Side-chain swaps in a nanobody against a HicB-like antitoxin

The target was a bacterial protein containing a HicB-like antitoxin domain.

Target sequence: MREVIIYHGEDSYWIAECPSLPGCISQGKTKEEAIQNAKEAISCYIHALEEDHLSVPSERFDAMVVAV

Starting nanobody (VHH), numbered sequentially along the chain: EVQLLESGGGLVQPGGSLRLSCAASGRISAIINMAWFRQAPGKERELVSEITYGGRTNYADSVKGRFTISRDNSKNTLYLQMNSLKPEDTAVYYCNAIVFRGYQQPSYWGQGTLVTVSS

Predicted structure:
């Protein structure tokens, strides 16, 4: 199970990022579509790392929102 | 390096059928998204259909019910079954793939295969 951050992108699209997997970013026209695409991208990303015999980054649950 | 090779284009009469193939070769860990695009003379390239790693599909409204996309992950091959072809389907058809490679997601395009629908 991995943490995913959801936020608005451009032109009414939703962005879904997985902070524990570098570059694993998905989008969708709705939050639900962005989440579904993120689930598939995470599964595919991990499978590809395993096929390449690369380490899979550990799961993290430490994302925070701060005002700067 | 990843290469995409389309095949199956040709000349067909209206109402006819064609099946396009796109074979992906090279250093491929997994393919997140595969798609068919087409470009008619004087027009911009447009999405025809796409299929995700999990098998979810999307179609342009103009081809729904006539075209069927599929992929064979064991062969890294993408297909497009085109039925009830119309003259407006005439275009160069391009294969596109988004691939995971290490910690990157490069995108690749094929060179295209011509489909001509004419009597």
């Amino acid at each position: 199970m991995r943490e995913v951050i959801i936020y608005h992108g451009e032109d009414s699209y939703w962005i879904a990022e997985c902070p524990s997997l570098p570059g694993c970013i998905s989008q969708g026209k709705t939050k639900e579509e962005a989440i579904q695409n993120a689930k598939e991208a995470i599964s595919c990303y991990i499978h590809a790392l395993e096929e390449d015999h690369l380490s899979v980054p550990s799961e993290r649950f430490d994302a925070m929102v701060v005002a700067v | 390096e990843v290469q995409l090779l389309e095949s199956g284009g040709g000349l067909v009469q209206p109402g006819g059928s064609l099946r396009l193939s796109c074979a992906a070769s090279g250093r491929i860990s997994a393919i997140i998204n595969m798609a068919w695009f087409r470009q008619a003379p004087g027009k911009e390239r447009e999405l025809v259909s796409e299929i995700t790693y999990g098998g979810r599909t999307n179609y342009a409204d103009s081809v729904k019910g006539r075209f069927t996309i599929s992929r064979d992950n064991s062969k890294n091959t993408l297909y497009l079954q085109m039925n009830s072809l119309k003259p407006e389907d005439t275009a160069v058809y391009y294969c596109n793939a988004i691939v995971f490679r290490g910690y990157q997601q490069p995108s690749y395009w094929g060179q295209g295969t011509l489909v001509t629908v004419s009597s």

All structures and effects on binding were computed rather than measured, so they may be mistaken.

Step 1 combined p.Ser29Gly in the binder's CDR1 with p.Tyr53Ser and p.Arg56Val in CDR2, and ranked worse than the starting design, which served as the reference. All three side chains became smaller. Neither design could be placed reliably on the target, so no contact explained the drop.

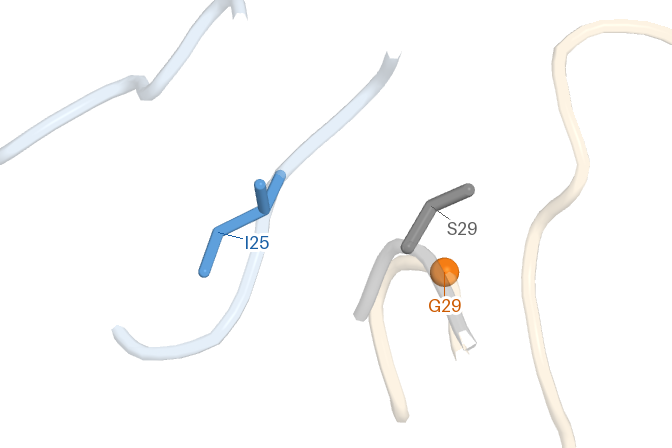
The p.Ser29Gly swap near target Ile25, with the old binder overlaid on the new pose (old side chain gray, new one orange, target residues blue). Throughout, dashed lines are the polar contacts of just the one model drawn; the description keeps to bonds found in a majority of the models.

Step 2, p.Ile31Thr in CDR1 with p.Tyr53Asn, scored below the reference. Both swaps traded nonpolar surface for smaller polar groups, but the binding mode was still unresolved and the cause stayed unknown.

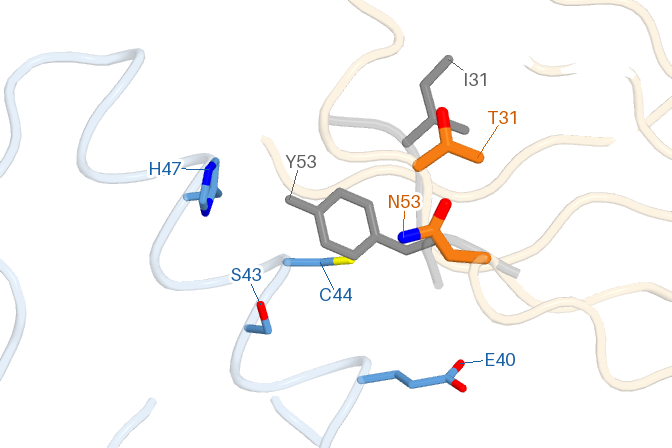
The p.Tyr53Asn and p.Ile31Thr swaps with target Glu40, Ser43, Cys44 and His47.

In step 3, p.Ile32Val in CDR1 and p.Gly54Leu in CDR2 were computed to be unfavorable. One trimmed a hydrophobic side chain and the other added one in place of a flexible glycine. Again, there was no trustworthy pose to interpret.

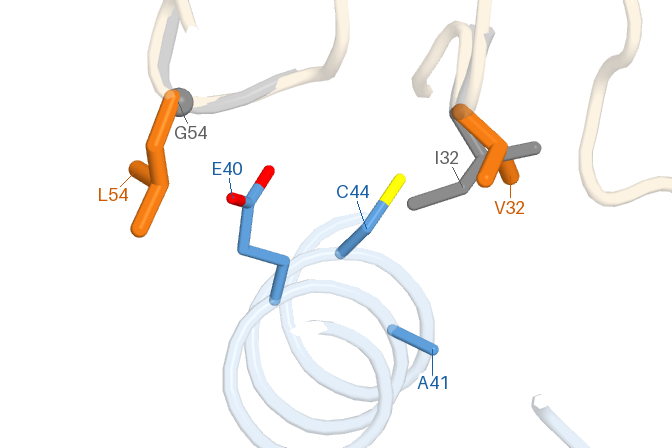
The p.Ile32Val and p.Gly54Leu swaps with target Glu40, Ala41 and Cys44.

Step 4 paired p.Tyr53Val with p.Phe100Asp in CDR3 and ranked worse. Removing two aromatic rings may have cost packing surface, although the placement was too uncertain to show this. The starting design remained the reference.

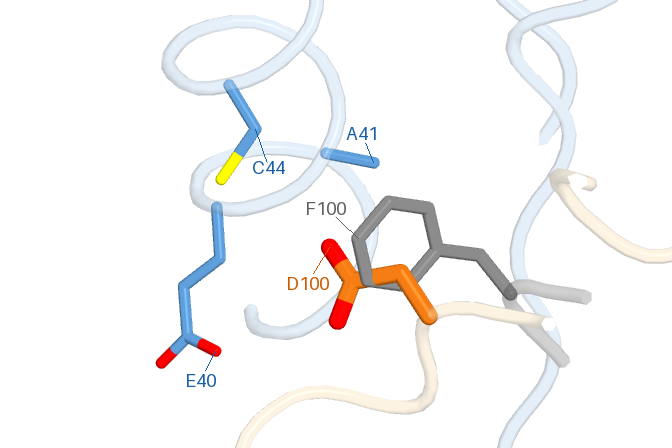
The p.Phe100Asp swap with target Glu40, Ala41 and Cys44, the old binder overlaid on the new pose.

Step 5, p.Ser29Arg with p.Gly102Asp in CDR3, scored above the reference, and both swaps were carried forward. A defined pose emerged along a target helix. Binder Arg29 lay against target Ala48, hydrogen-bonded to its backbone and formed salt bridges with target Glu51 and Asp52. A long, positively charged side chain suited that acidic patch. Binder Asp102 made no persistent contact, so the arginine seemed the likelier contributor, though replacing glycine could also have restrained CDR3.

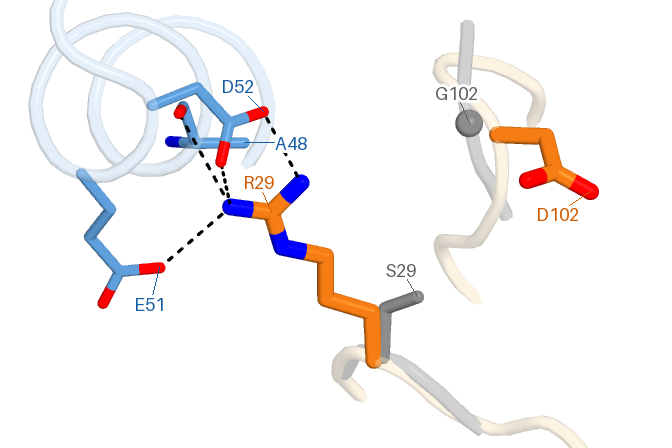
The p.Ser29Arg and p.Gly102Asp swaps with target Ala48, Glu51 and Asp52, the old binder overlaid on the new pose.

Step 6 introduced p.Arg29Ser and p.Ile32Leu, and ranked worse than the new reference. Binder Ser29 still touched target Ala48 and hydrogen-bonded to Asp52, but the salt bridges and the bond to the Ala48 backbone were gone. Binder Leu32 kept the isoleucine's packing against target Ala41 and Cys44 while giving up Glu40.

Nearby, binder Ala30 gained packing with target Ala48, and binder Tyr53 with target Ser43. Binder Arg56 exchanged its hydrogen bond to target Gln36 for packing, binder Thr52 stopped packing against target Glu40, and binder Glu50 no longer sat near the similarly charged target Glu33. The lost salt bridges may have outweighed the gains.

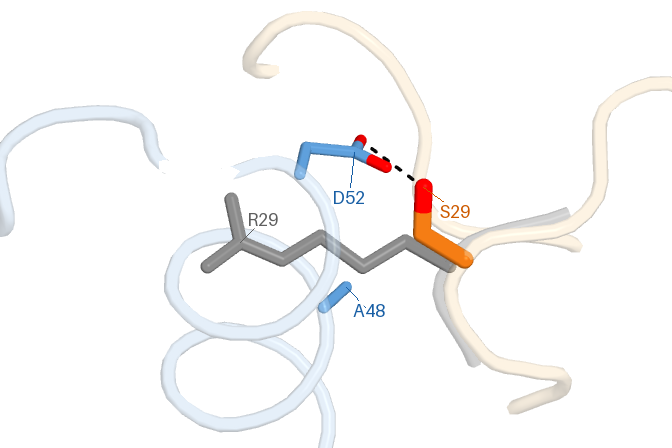
The p.Arg29Ser swap with target Ala48 and Asp52, the old binder overlaid on the new pose.

With p.Arg29Ile, p.Ile32Thr and p.Phe100Leu, step 7 scored far below the reference. The pose became unreliable. Binder Phe100 had rested against target Cys44, Tyr45 and Ala48, and leucine offered no flat ring for that surface. The binder also lost its charge at position 29 and some hydrophobic bulk at 32, so no single swap could be blamed.

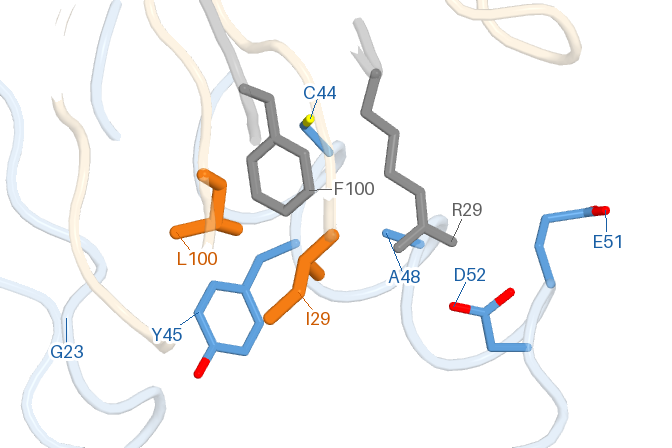
The p.Phe100Leu and p.Arg29Ile swaps with target Gly23, Cys44, Tyr45, Ala48, Glu51 and Asp52.

Step 8, p.Arg29Ser with p.Ile32Lys, was computed to be unfavorable. It yielded no dependable pose. Besides removing the salt-bridging arginine, it put a charge where binder Ile32 had covered target Glu40, Ala41 and Cys44. Despite the glutamate, that spot was probably too nonpolar for lysine.

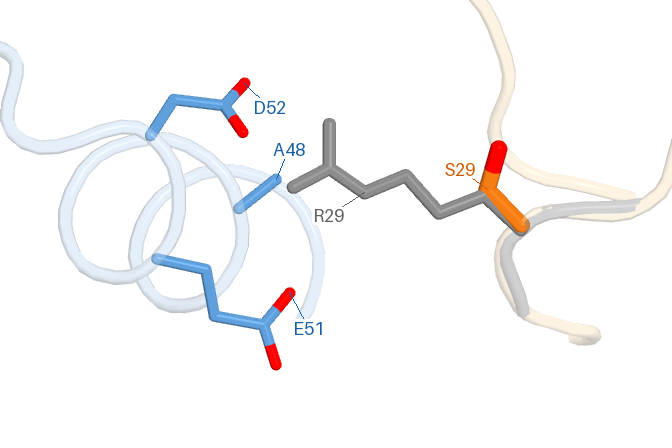
The p.Arg29Ser swap with target Ala48, Glu51 and Asp52, the variant overlaid on the reference pose.

Step 9 tried p.Arg29Ser with p.Ile32Met and ranked worse. Methionine preserved hydrophobicity, yet the binder's placement was again uncertain. This variant differed from those of steps 6 and 8 only at position 32, and of the three only leucine retained a defined pose, suggesting a preference for a branched nonpolar side chain over a long, flexible one.

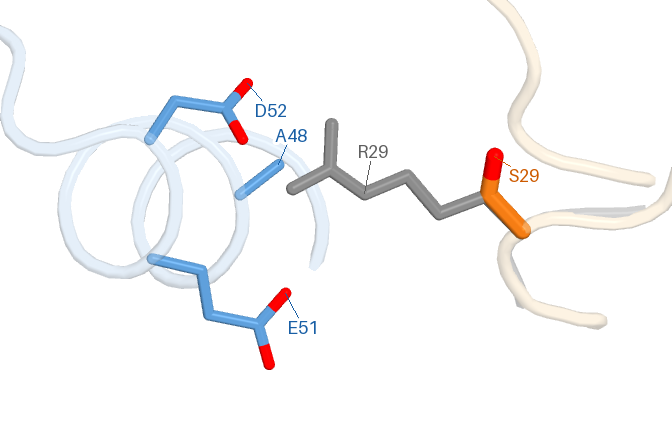
Target Ala48, Glu51 and Asp52 around p.Arg29Ser, with the variant overlaid on the reference pose.

In step 10, p.Gly54Ile and the CDR3 swap p.Tyr103Arg ranked far worse. No credible pose remained. Binder Tyr103 had nestled against target Tyr45, Ala48 and Leu49, with hydrogen bonds to Asp52 and the backbone of Ala48 and Leu49. Arginine was probably a poor substitute among those largely nonpolar neighbors. Binder Gly54 had bonded through its backbone to target Glu40, in a geometry that a beta-branched isoleucine might have strained.

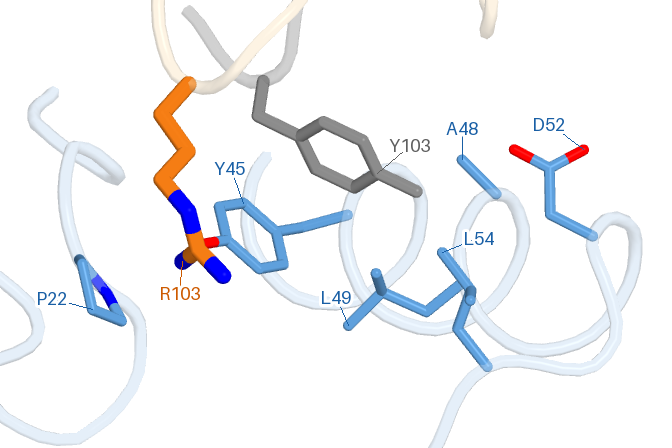
The p.Tyr103Arg swap with target Pro22, Tyr45, Ala48, Leu49, Asp52 and Leu54.

Step 11 made p.Thr52His, p.Tyr53Arg and p.Tyr103Phe, a set computed to be strongly unfavorable. The binding mode was no longer defined. In the reference, binder Thr52 had touched and hydrogen-bonded to target Glu40, while binder Tyr53 lay across target Glu40 and Cys44. The swaps reshaped this CDR2 patch and also removed the hydrogen-bonding hydroxyl of binder Tyr103. Either change could have mattered.

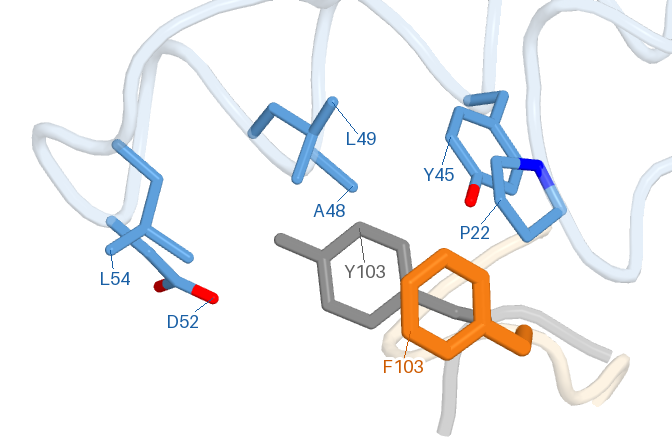
The p.Tyr103Phe swap with target Pro22, Tyr45, Ala48, Leu49, Asp52 and Leu54.

Step 12 combined p.Arg29Ser and p.Ile32Leu with p.Pro106Leu in CDR3, ranked better and became the reference. The contact changes repeated those of step 6: binder Ser29 met target Ala48 and Asp52 without salt bridges, binder Leu32 covered target Ala41 and Cys44, and the same neighbors adjusted.

Only p.Pro106Leu separated this variant from that of step 6, so it accounted for the reversal in this background. Neither proline nor leucine made lasting contact with the target, leaving the gain unexplained by contacts. Releasing proline's backbone constraint may have helped CDR3 settle.

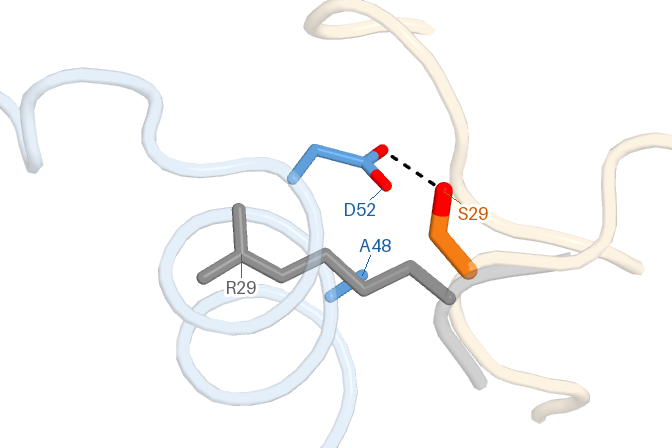
Target Ala48 and Asp52 beside p.Arg29Ser, with the old binder overlaid on the new pose.

Step 13, p.Asn33Lys in CDR1 with p.Gly54Asn, scored above the reference and replaced it. Binder Asn54 kept the backbone hydrogen bond to target Glu40 and added packing against it, and binder Tyr53 regained packing with the same glutamate. Binder position 33 had no stable target contact before or after. A closer fit around Glu40 was a plausible cause, although the lysine's charge might also have complemented the acidic target from a distance.

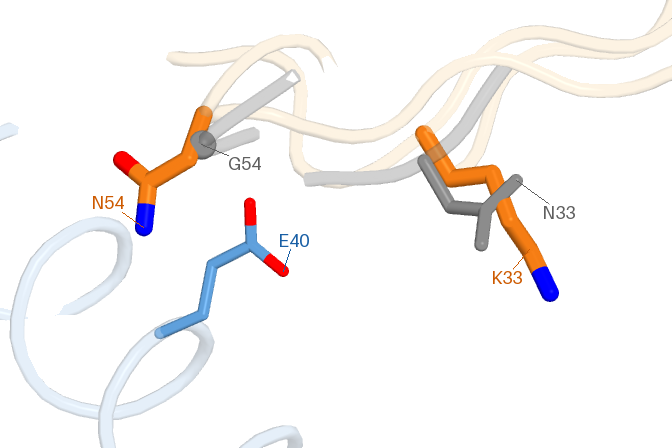
The p.Gly54Asn and p.Asn33Lys swaps with target Glu40.

For step 14, p.Asp102Glu and p.Tyr103Asp together ranked far worse. The variant could not be placed with confidence. In the current reference, binder Tyr103 lay against target Leu49, Leu54 and Pro57, hydrogen-bonded to the backbone and side chain of target Ser55, and bonded through its own backbone to target Tyr45. Aspartate offered little to replace that ring. Binder Asp102 already sat near target Asp52, so keeping one acid there and adding another beside it probably increased repulsion.

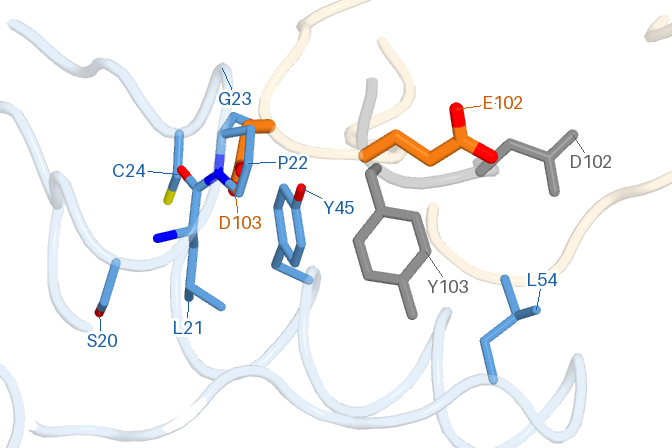
The p.Tyr103Asp and p.Asp102Glu swaps with target Ser20, Leu21, Pro22, Gly23, Cys24, Tyr45 and Leu54, the variant overlaid on the reference pose.

Step 15, p.Asn54Tyr with p.Gln104Leu in CDR3, scored about level with the reference and was not carried forward. Binder Tyr54 preserved the contacts with target Glu40 and added packing and a hydrogen bond to Ser43. Binder Gln104 had only grazed target Pro22 and Tyr45, and Leu104 made no consistent contact. Packing against target Glu40 was gained by binder Leu32 and lost by binder Tyr53, while binder Tyr103 traded its backbone bond to target Tyr45 for packing. These changes appeared to cancel.

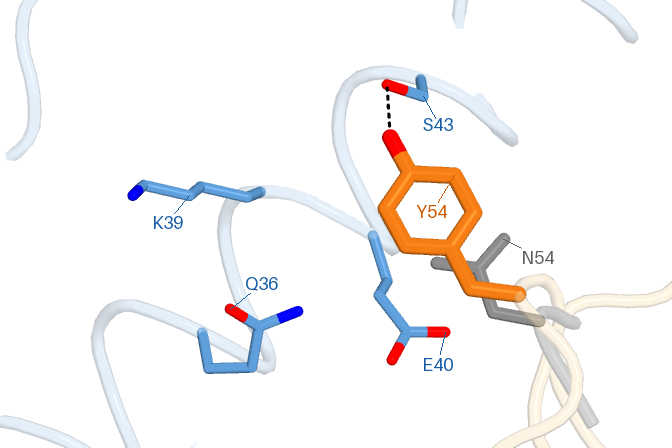
The p.Asn54Tyr swap with target Gln36, Lys39, Glu40 and Ser43.

In step 16, the CDR3 swaps p.Phe100Asn and p.Arg101Leu were computed to be highly unfavorable. Binder Phe100 had spanned target Cys24, Ala41, Cys44 and Tyr45, whereas the smaller, polar asparagine reached only Cys44 and Tyr45. Binder residue 101 merely brushed target Asp52 in both designs. Poorer filling of the hydrophobic patch was the likelier explanation, though losing a positive charge near an aspartate may have contributed.

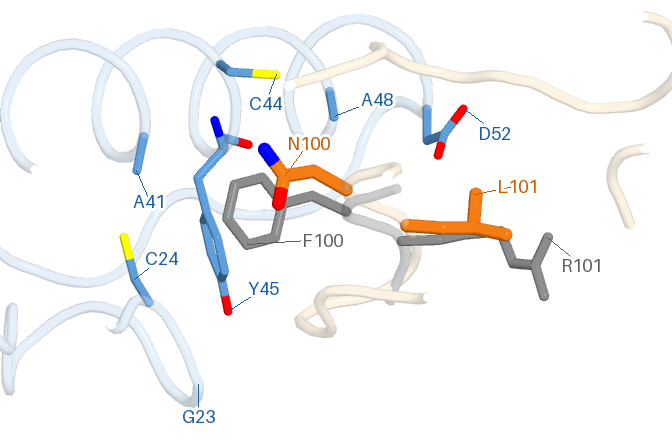
The p.Phe100Asn and p.Arg101Leu swaps with target Gly23, Cys24, Ala41, Cys44, Tyr45, Ala48 and Asp52.

Step 17 paired p.Ser29Asn with p.Leu32Lys and scored far below the reference. The nanobody shifted on the target. Binder residue 29 left target Ala48 and Asp52 to hydrogen-bond with Glu40, while binder residue 32 left target Ala41 and Cys44 and only skimmed Glu51. Binder Tyr53 lost its packing and backbone bond with target Glu40. As in step 8, the result was consistent with a cost for putting lysine on a nonpolar patch.

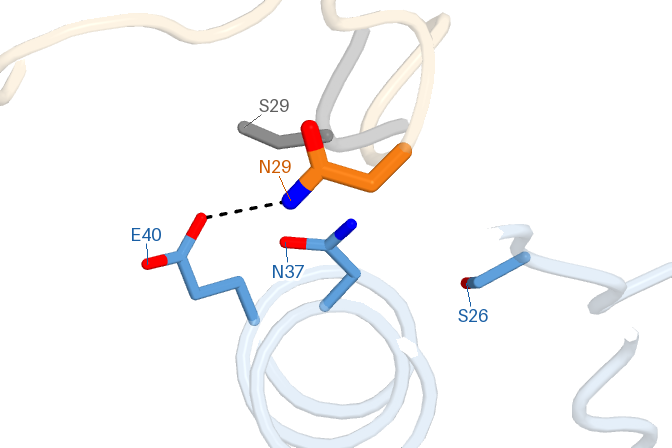
The p.Ser29Asn swap with target Ser26, Asn37 and Glu40, the old binder overlaid on the new pose.

Step 18, comprising p.Leu32Ile, p.Thr52Ile and p.Gln104Glu, ranked far worse. It gave no reliable pose. Isoleucine at binder position 32 had fitted target Ala41 and Cys44 earlier, which made the other swaps more suspect. Binder Ile52 lacked threonine's hydroxyl for bonding to target Glu40, and binder Glu104 turned a marginal contact with target Pro22 and Tyr45 into another negative charge facing an acidic protein.

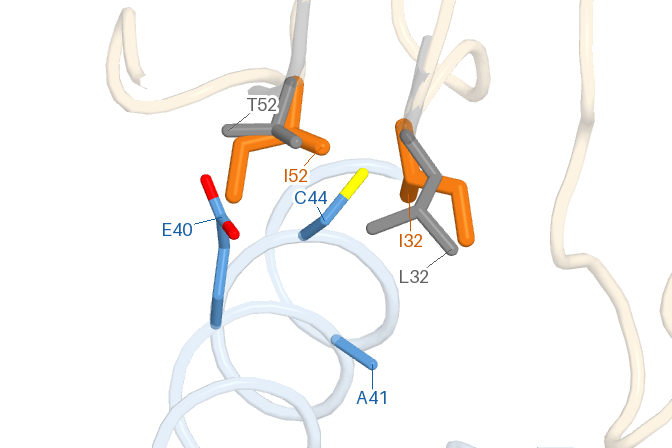
The p.Leu32Ile and p.Thr52Ile swaps with target Glu40, Ala41 and Cys44, the variant overlaid on the reference pose.

The best design overall came from step 13. It ranked far better than the start, and its interface was predicted with moderate confidence. It carried p.Ile32Leu, p.Asn33Lys, p.Gly54Asn, p.Gly102Asp and p.Pro106Leu, with position 29 back at its original serine.

Final sequence: EVQLLESGGGLVQPGGSLRLSCAASGRISAILKMAWFRQAPGKERELVSEITYNGRTNYADSVKGRFTISRDNSKNTLYLQMNSLKPEDTAVYYCNAIVFRDYQQLSYWGQGTLVTVSS

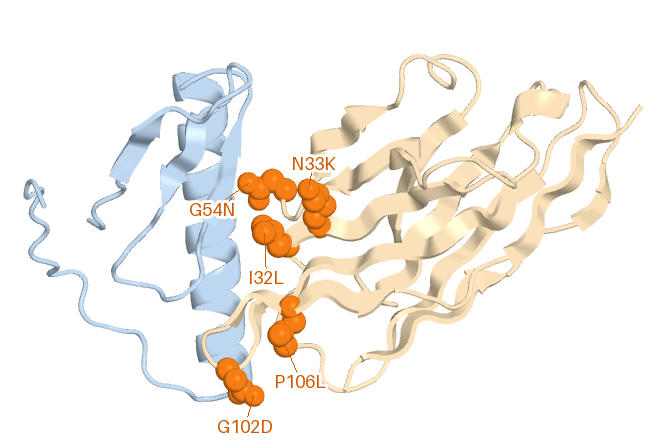
The whole final complex, with the target pale blue, the binder pale orange and side chains that differ from the start as orange spheres.

The predictions favored a binder that covered the nonpolar face of the target helix and hydrogen-bonded to the acids flanking it. Because swaps came in groups, most preferences at single positions were inferences. At the center, the favored side chains were a branched hydrophobe, leucine or isoleucine, at binder position 32 over target Ala41 and Cys44, and phenylalanine at 100, extending to target Cys24 and Tyr45. Binder Tyr103 supplied a ring for target Leu49, Leu54 and Pro57, along with hydrogen bonding to Ser55.

Around target Glu40, the modelled interface relied on a small hydroxyl-bearing residue at binder position 52, tyrosine at 53, a backbone hydrogen bond from 54, and Arg56, which formed a salt bridge there and also bonded to target Asn37. Asparagine and tyrosine were both accommodated at binder position 54. Near target Ala48 and Asp52, the better designs had serine or arginine at binder position 29, with Ala30 adding packing in the best one. Away from the contacts, leucine was favored over proline at binder position 106.

The predictions argued against lysine at binder position 32, aliphatic side chains at 54, replacing Thr52, Tyr53, Phe100 or Tyr103, and adding acidic residues to CDR3 beyond Asp102.